Engineer: The target is the MobA-like NTP transferase domain-containing protein from Bacillota: MKIDLCVLAAGNARRFCGNKLLCEFKGKPLIRHLLDKIDPILFSHVYVVTQYDQIADIAREYGFEIIMNDAPDLGIGYSIKLASMQCQSDAIMFVVSDQPFLKEDTIKKMVELANHEDIIALEYDHIFYNPMIFPAKYLDDLKHLQNHRGAKQLIKGKSIVSVPCDALEIVDIDTREDLNILM

The starting minibinder is: SSQAEIERMVDELLALFRAGRIEEVERFEASSSQYSRILAELQRRIDELEAAGDPALQADLEAHIAVYDILRKLRVNHHAVLMIEYGLADQ

Analyst: All structures and binding effects here are computed, not measured.

Engineer: The first change is A80Y. Binder Ala80, on helix 4, rests against the target's Ala167, Leu168 and Val171. How does the variant compare with the start?

Analyst: It is predicted to do far worse, so the start remains the running best. No reliable pose emerges, so there are no new contacts to read. A tyrosine ring is probably too large for the spot that alanine's methyl fills.

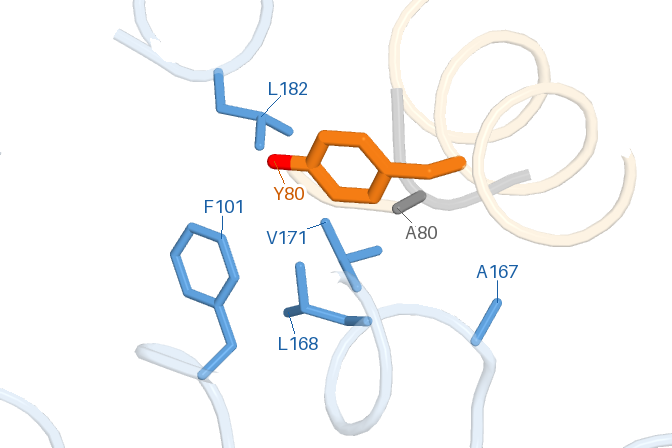
A80Y, with the old side chain gray, the new one orange, and target residues including Ala167, Leu168 and Val171 blue. Dashes in these pictures mark polar contacts in a single prediction; the text follows the consensus of the predictions, so the two can differ.

Engineer: Binder Asn77, also on helix 4, touches target Val171 and hydrogen-bonds to target Asp178. Should N77M be avoided?

Analyst: No, it boosts predicted binding and becomes the running best. Methionine gives up the hydrogen bond but lies against the target's Val171, Asp178 and Leu182. Reaching more of this largely nonpolar surface likely outweighs the loss.

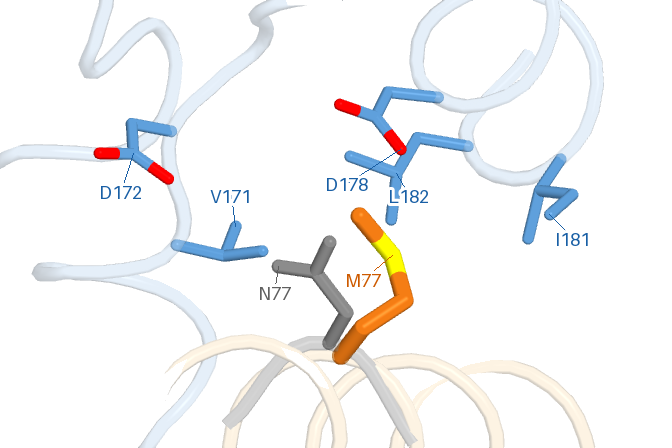
N77M beside target Val171, Asp178 and Leu182.

Engineer: Binder Ala66, on helix 4, has no stable contact with the target. How would A66E alter engagement?

Analyst: Modelled engagement is about the same, so alanine stays. The glutamate finds no partner on the target either, which probably explains why its charge matters little.

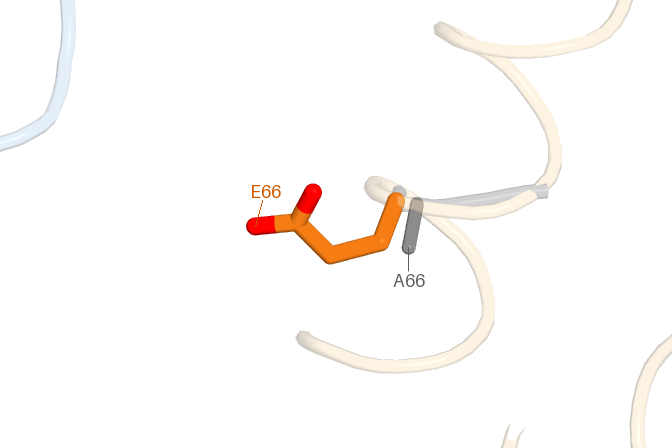
A66E, with no target residue near enough to show.

Engineer: Binder Met77 now contacts target Val171, Asp178 and Leu182. Does M77L favor or disfavor binding?

Analyst: Neither, by prediction, and methionine is kept. Leucine holds target Val171 and Leu182 but not Asp178. Elsewhere, binder Asp69 pairs with target Lys152, while binder Arg72 leaves target Ile127. The nonpolar contacts that leucine and methionine share seem to be what counts.

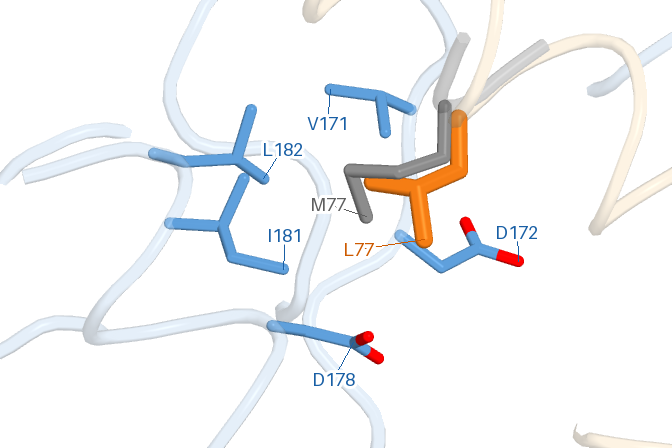
M77L near target Val171, Asp178 and Leu182.

Engineer: Binder Tyr68, on helix 4, only grazes target Ile127. Does Y68V improve affinity?

Analyst: No, expected affinity is steady, and the change is dropped. Valine makes no lasting target contact, and binder Arg72 comes off target Tyr129. The binder's ring apparently adds little to the interface.

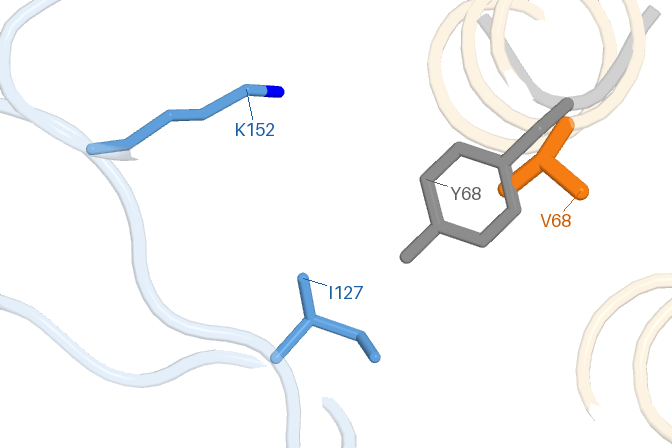
Y68V with target Ile127 and Lys152.

Engineer: Binder Met83, on helix 4, lies against target Asp166 and Leu168. Before I order M83W, does it hurt binding?

Analyst: Yes, predicted binding suffers, so Met83 stays. Tryptophan keeps target Leu168 but loses Asp166, and gains elsewhere, including a hydrogen bond from binder Arg72 to the backbone of target Phe128, don't compensate. A flexible chain may follow this surface better than a rigid double ring.

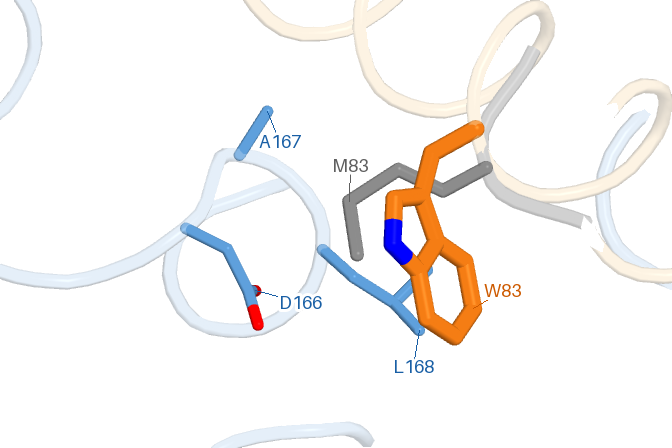
M83W beside target Asp166, Ala167 and Leu168.

Engineer: Binder His79, on helix 4, hydrogen-bonds to Tyr124 on a target strand. Evaluate H79I against the running best.

Analyst: It is predicted to underperform by a wide margin and is not kept. The binder takes a different pose, with isoleucine against target Ala167, Val171 and Leu182. Isoleucine's side chain cannot hydrogen-bond, so the change may remove a polar anchor that positions the helix.

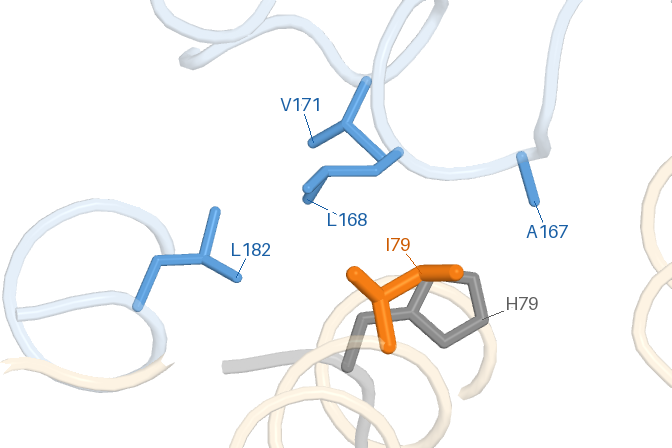
H79I, with the old binder overlaid on the new pose, near target Ala167, Val171 and Leu182.

Engineer: Binder Ser36, on helix 3, just brushes target Asp125. Should S36N be avoided?

Analyst: Not necessarily; it is predicted to be neutral, though serine stays. Asparagine also only skims target Asp125, so one weak polar contact seems to replace another. New contacts elsewhere, such as binder Ile65 against target Arg149, bring no evident benefit.

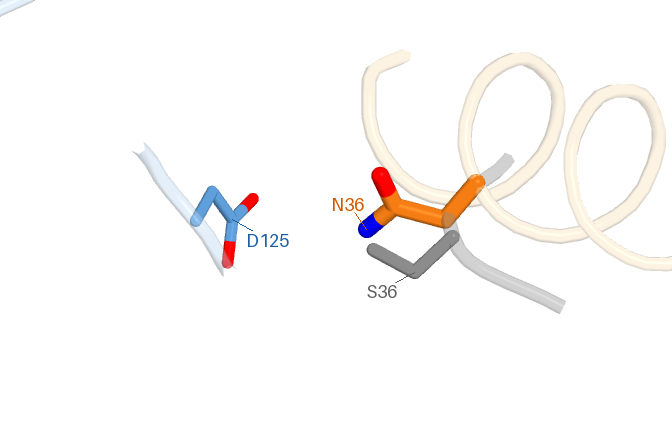
S36N next to target Asp125.

Engineer: Binder Arg75, on helix 4, forms a salt bridge with Asp125 in a target loop. How would R75M affect engagement?

Analyst: It strengthens modelled engagement and joins N77M in the running best. Methionine settles against target Tyr124 and Asp125. Hydrogen bonds also appear from binder Ser36 to target Asp125 and from binder Lys73 to the backbone of target Asp172. Covering the tyrosine ring may be worth more than a salt bridge that competes with water.

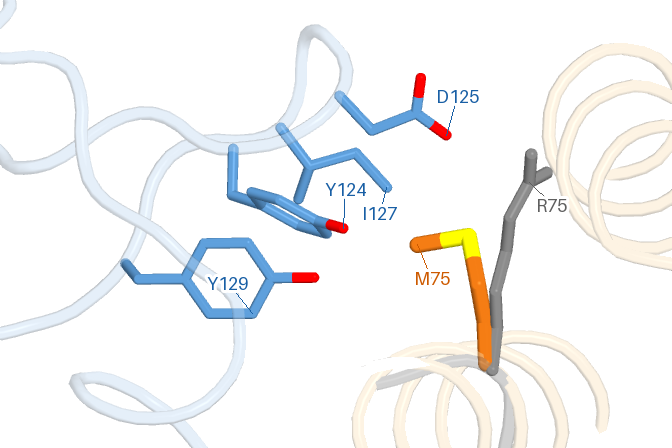
R75M with target Tyr124, Asp125, Ile127 and Tyr129.

Engineer: Binder Arg72, on helix 4, lies against target Ile127 and Tyr129, close to the like charge of target Lys152. Does R72Y favor or disfavor binding?

Analyst: It strongly disfavors predicted binding, so arginine stays. Tyrosine keeps target Ile127 and hydrogen-bonds to target Asp125, but loses Tyr129. Binder Ser36 loses its hydrogen bond, and binder Asp47 and Glu50 lose their salt bridges to target Lys156. That disruption probably outweighs any relief of repulsion.

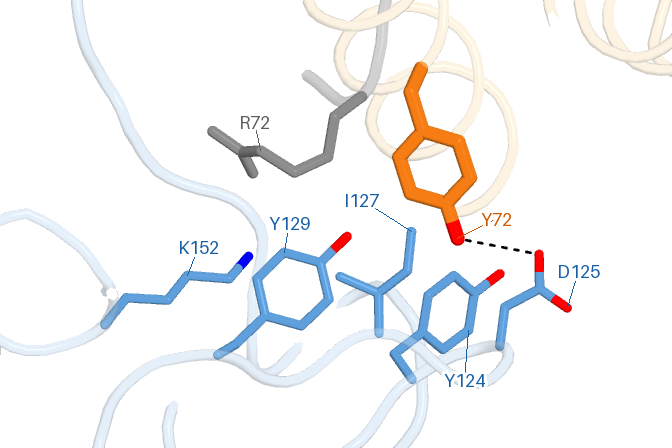
R72Y among target Asp125, Ile127, Tyr129 and Lys152.

Engineer: This round repeats A66E on the current running best, where binder Ala66 still lacks a target partner. Does affinity improve?

Analyst: No, computed affinity holds level, and alanine again stays. Glutamate still has no firm contact. Binder Lys73 loses its bonds to target Asp172 and Asp178, which suggests those links are dispensable.

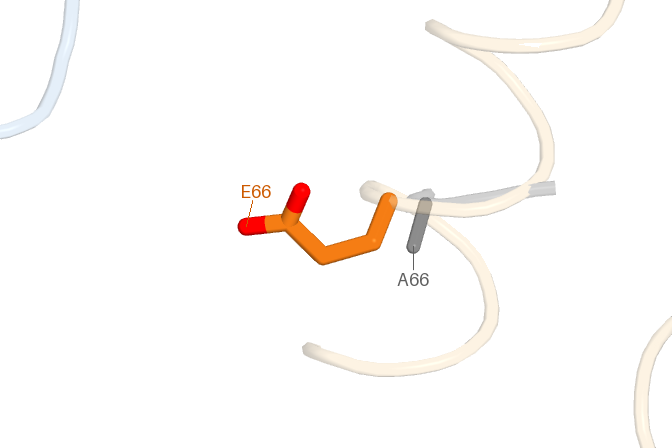
A66E, with no target residue within drawing range.

Engineer: Binder Glu26, on helix 2, makes a salt bridge with target Arg15. Before E26G goes on the order sheet, does it hurt binding?

Analyst: No, the prediction is essentially neutral, and the running best stands. Glycine loses the bridge, while binder Lys73 shifts its packing from target Asp174 to Asp172. The pairing with that loop arginine seems to contribute little.

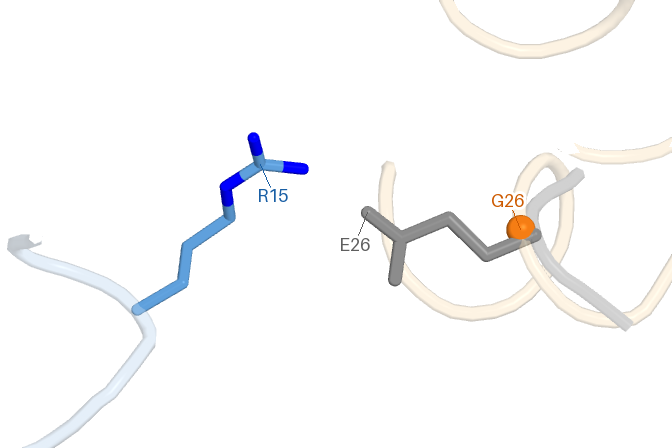
E26G near target Arg15.

Engineer: Back to binder Arg72, against target Ile127 and Tyr129. How does R72F compare with the running best?

Analyst: It is predicted to fall far short and is discarded. Phenylalanine touches target Ile127, Tyr129 and Ile170, but binder Val76 moves from target Tyr129 to Tyr124, and binder Ser36 loses its hydrogen bond. With both aromatics faring badly, the site may need arginine's flexibility or charge.

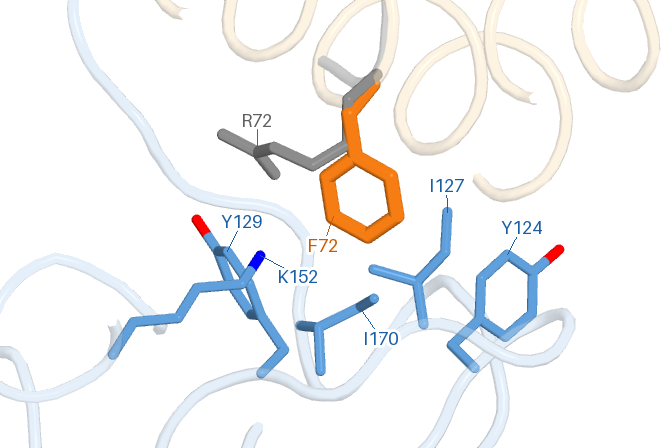
R72F among target Ile127, Tyr129 and Ile170.

Engineer: Binder Leu39, on helix 3, makes only glancing contact with target Ile127. Should L39F be avoided?

Analyst: Yes, predicted binding drops, so leucine stays. Phenylalanine gains no stable contact, and the binder's Ser36, Asp47 and Arg72 lose their links to target Asp125, Lys156 and Tyr129, respectively. Other contacts form, but the larger ring may unsettle how helices 3 and 4 sit.

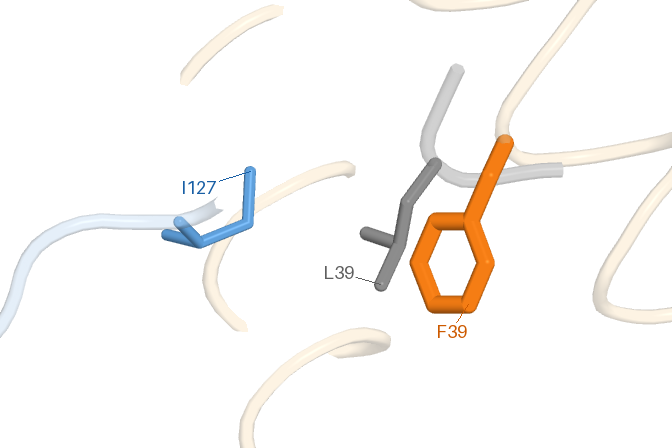
L39F beside target Ile127.

Engineer: Binder Glu26 still pairs with target Arg15. What would E26S do to engagement?

Analyst: Modelled engagement is unchanged, and glutamate is retained. Serine has no persistent target contact, and binder Lys73 stops packing against target Asp174. As with glycine, the bridge appears optional.

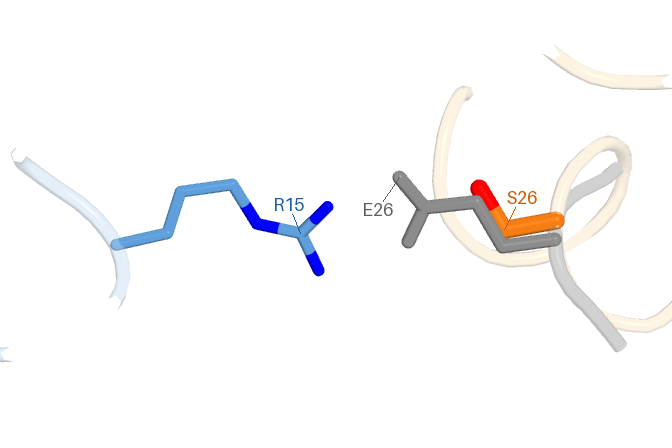
E26S near target Arg15.

Engineer: Binder His79 now both touches and hydrogen-bonds to target Tyr124. Comment on whether H79D favors or disfavors binding.

Analyst: It favors predicted binding and becomes the running best. Aspartate keeps both interactions with target Tyr124, so the contacts alone don't explain the gain. A carboxylate may accept the tyrosine's hydrogen bond more strongly, which would fit isoleucine's poor showing here.

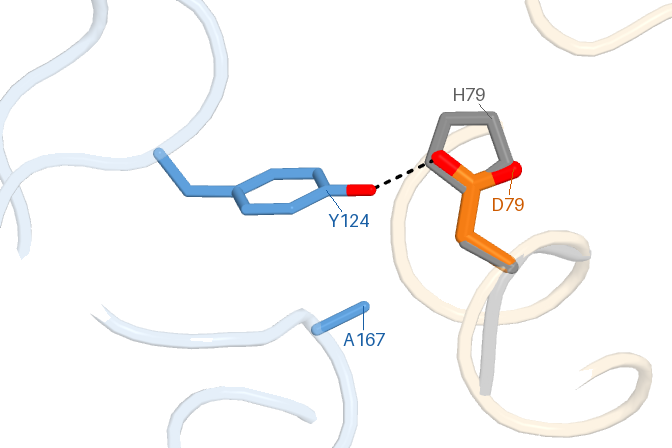
H79D with target Tyr124 and Ala167.

Engineer: Which design is best overall?

Analyst: The one carrying N77M, R75M and H79D, predicted to bind far better than the start: SSQAEIERMVDELLALFRAGRIEEVERFEASSSQYSRILAELQRRIDELEAAGDPALQADLEAHIAVYDILRKLMVMHDAVLMIEYGLADQ

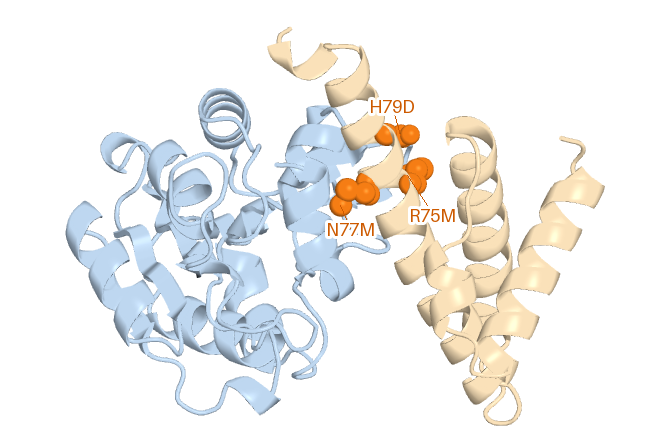
The final complex, with the target pale blue, the binder pale orange and the changed side chains as orange spheres.

Engineer: What does this target want from a binder?

Analyst: The predictions favor a helix 4 that lays nonpolar side chains over the target's Ala167, Leu168, Val171 and Leu182. On the binder, that means a small alanine at 80, methionine or leucine at 77, and methionine over tryptophan at 83. Binder Val76 and Ile84 share this surface but are never varied.

Beside target Tyr124, they favor methionine at binder position 75 and a hydrogen-bonding residue at 79, with aspartate the best tried. Binder position 72 prefers arginine against target Ile127 and Tyr129, despite the positive charge nearby. Salt bridges from binder Asp47 and Glu50 to target Lys156 may help, though no round isolates them, while binder positions 26, 36, 66 and 68 tolerate the changes tried.

The predictions argue against aromatic rings at binder positions 39, 72, 80 and 83, and against isoleucine at 79.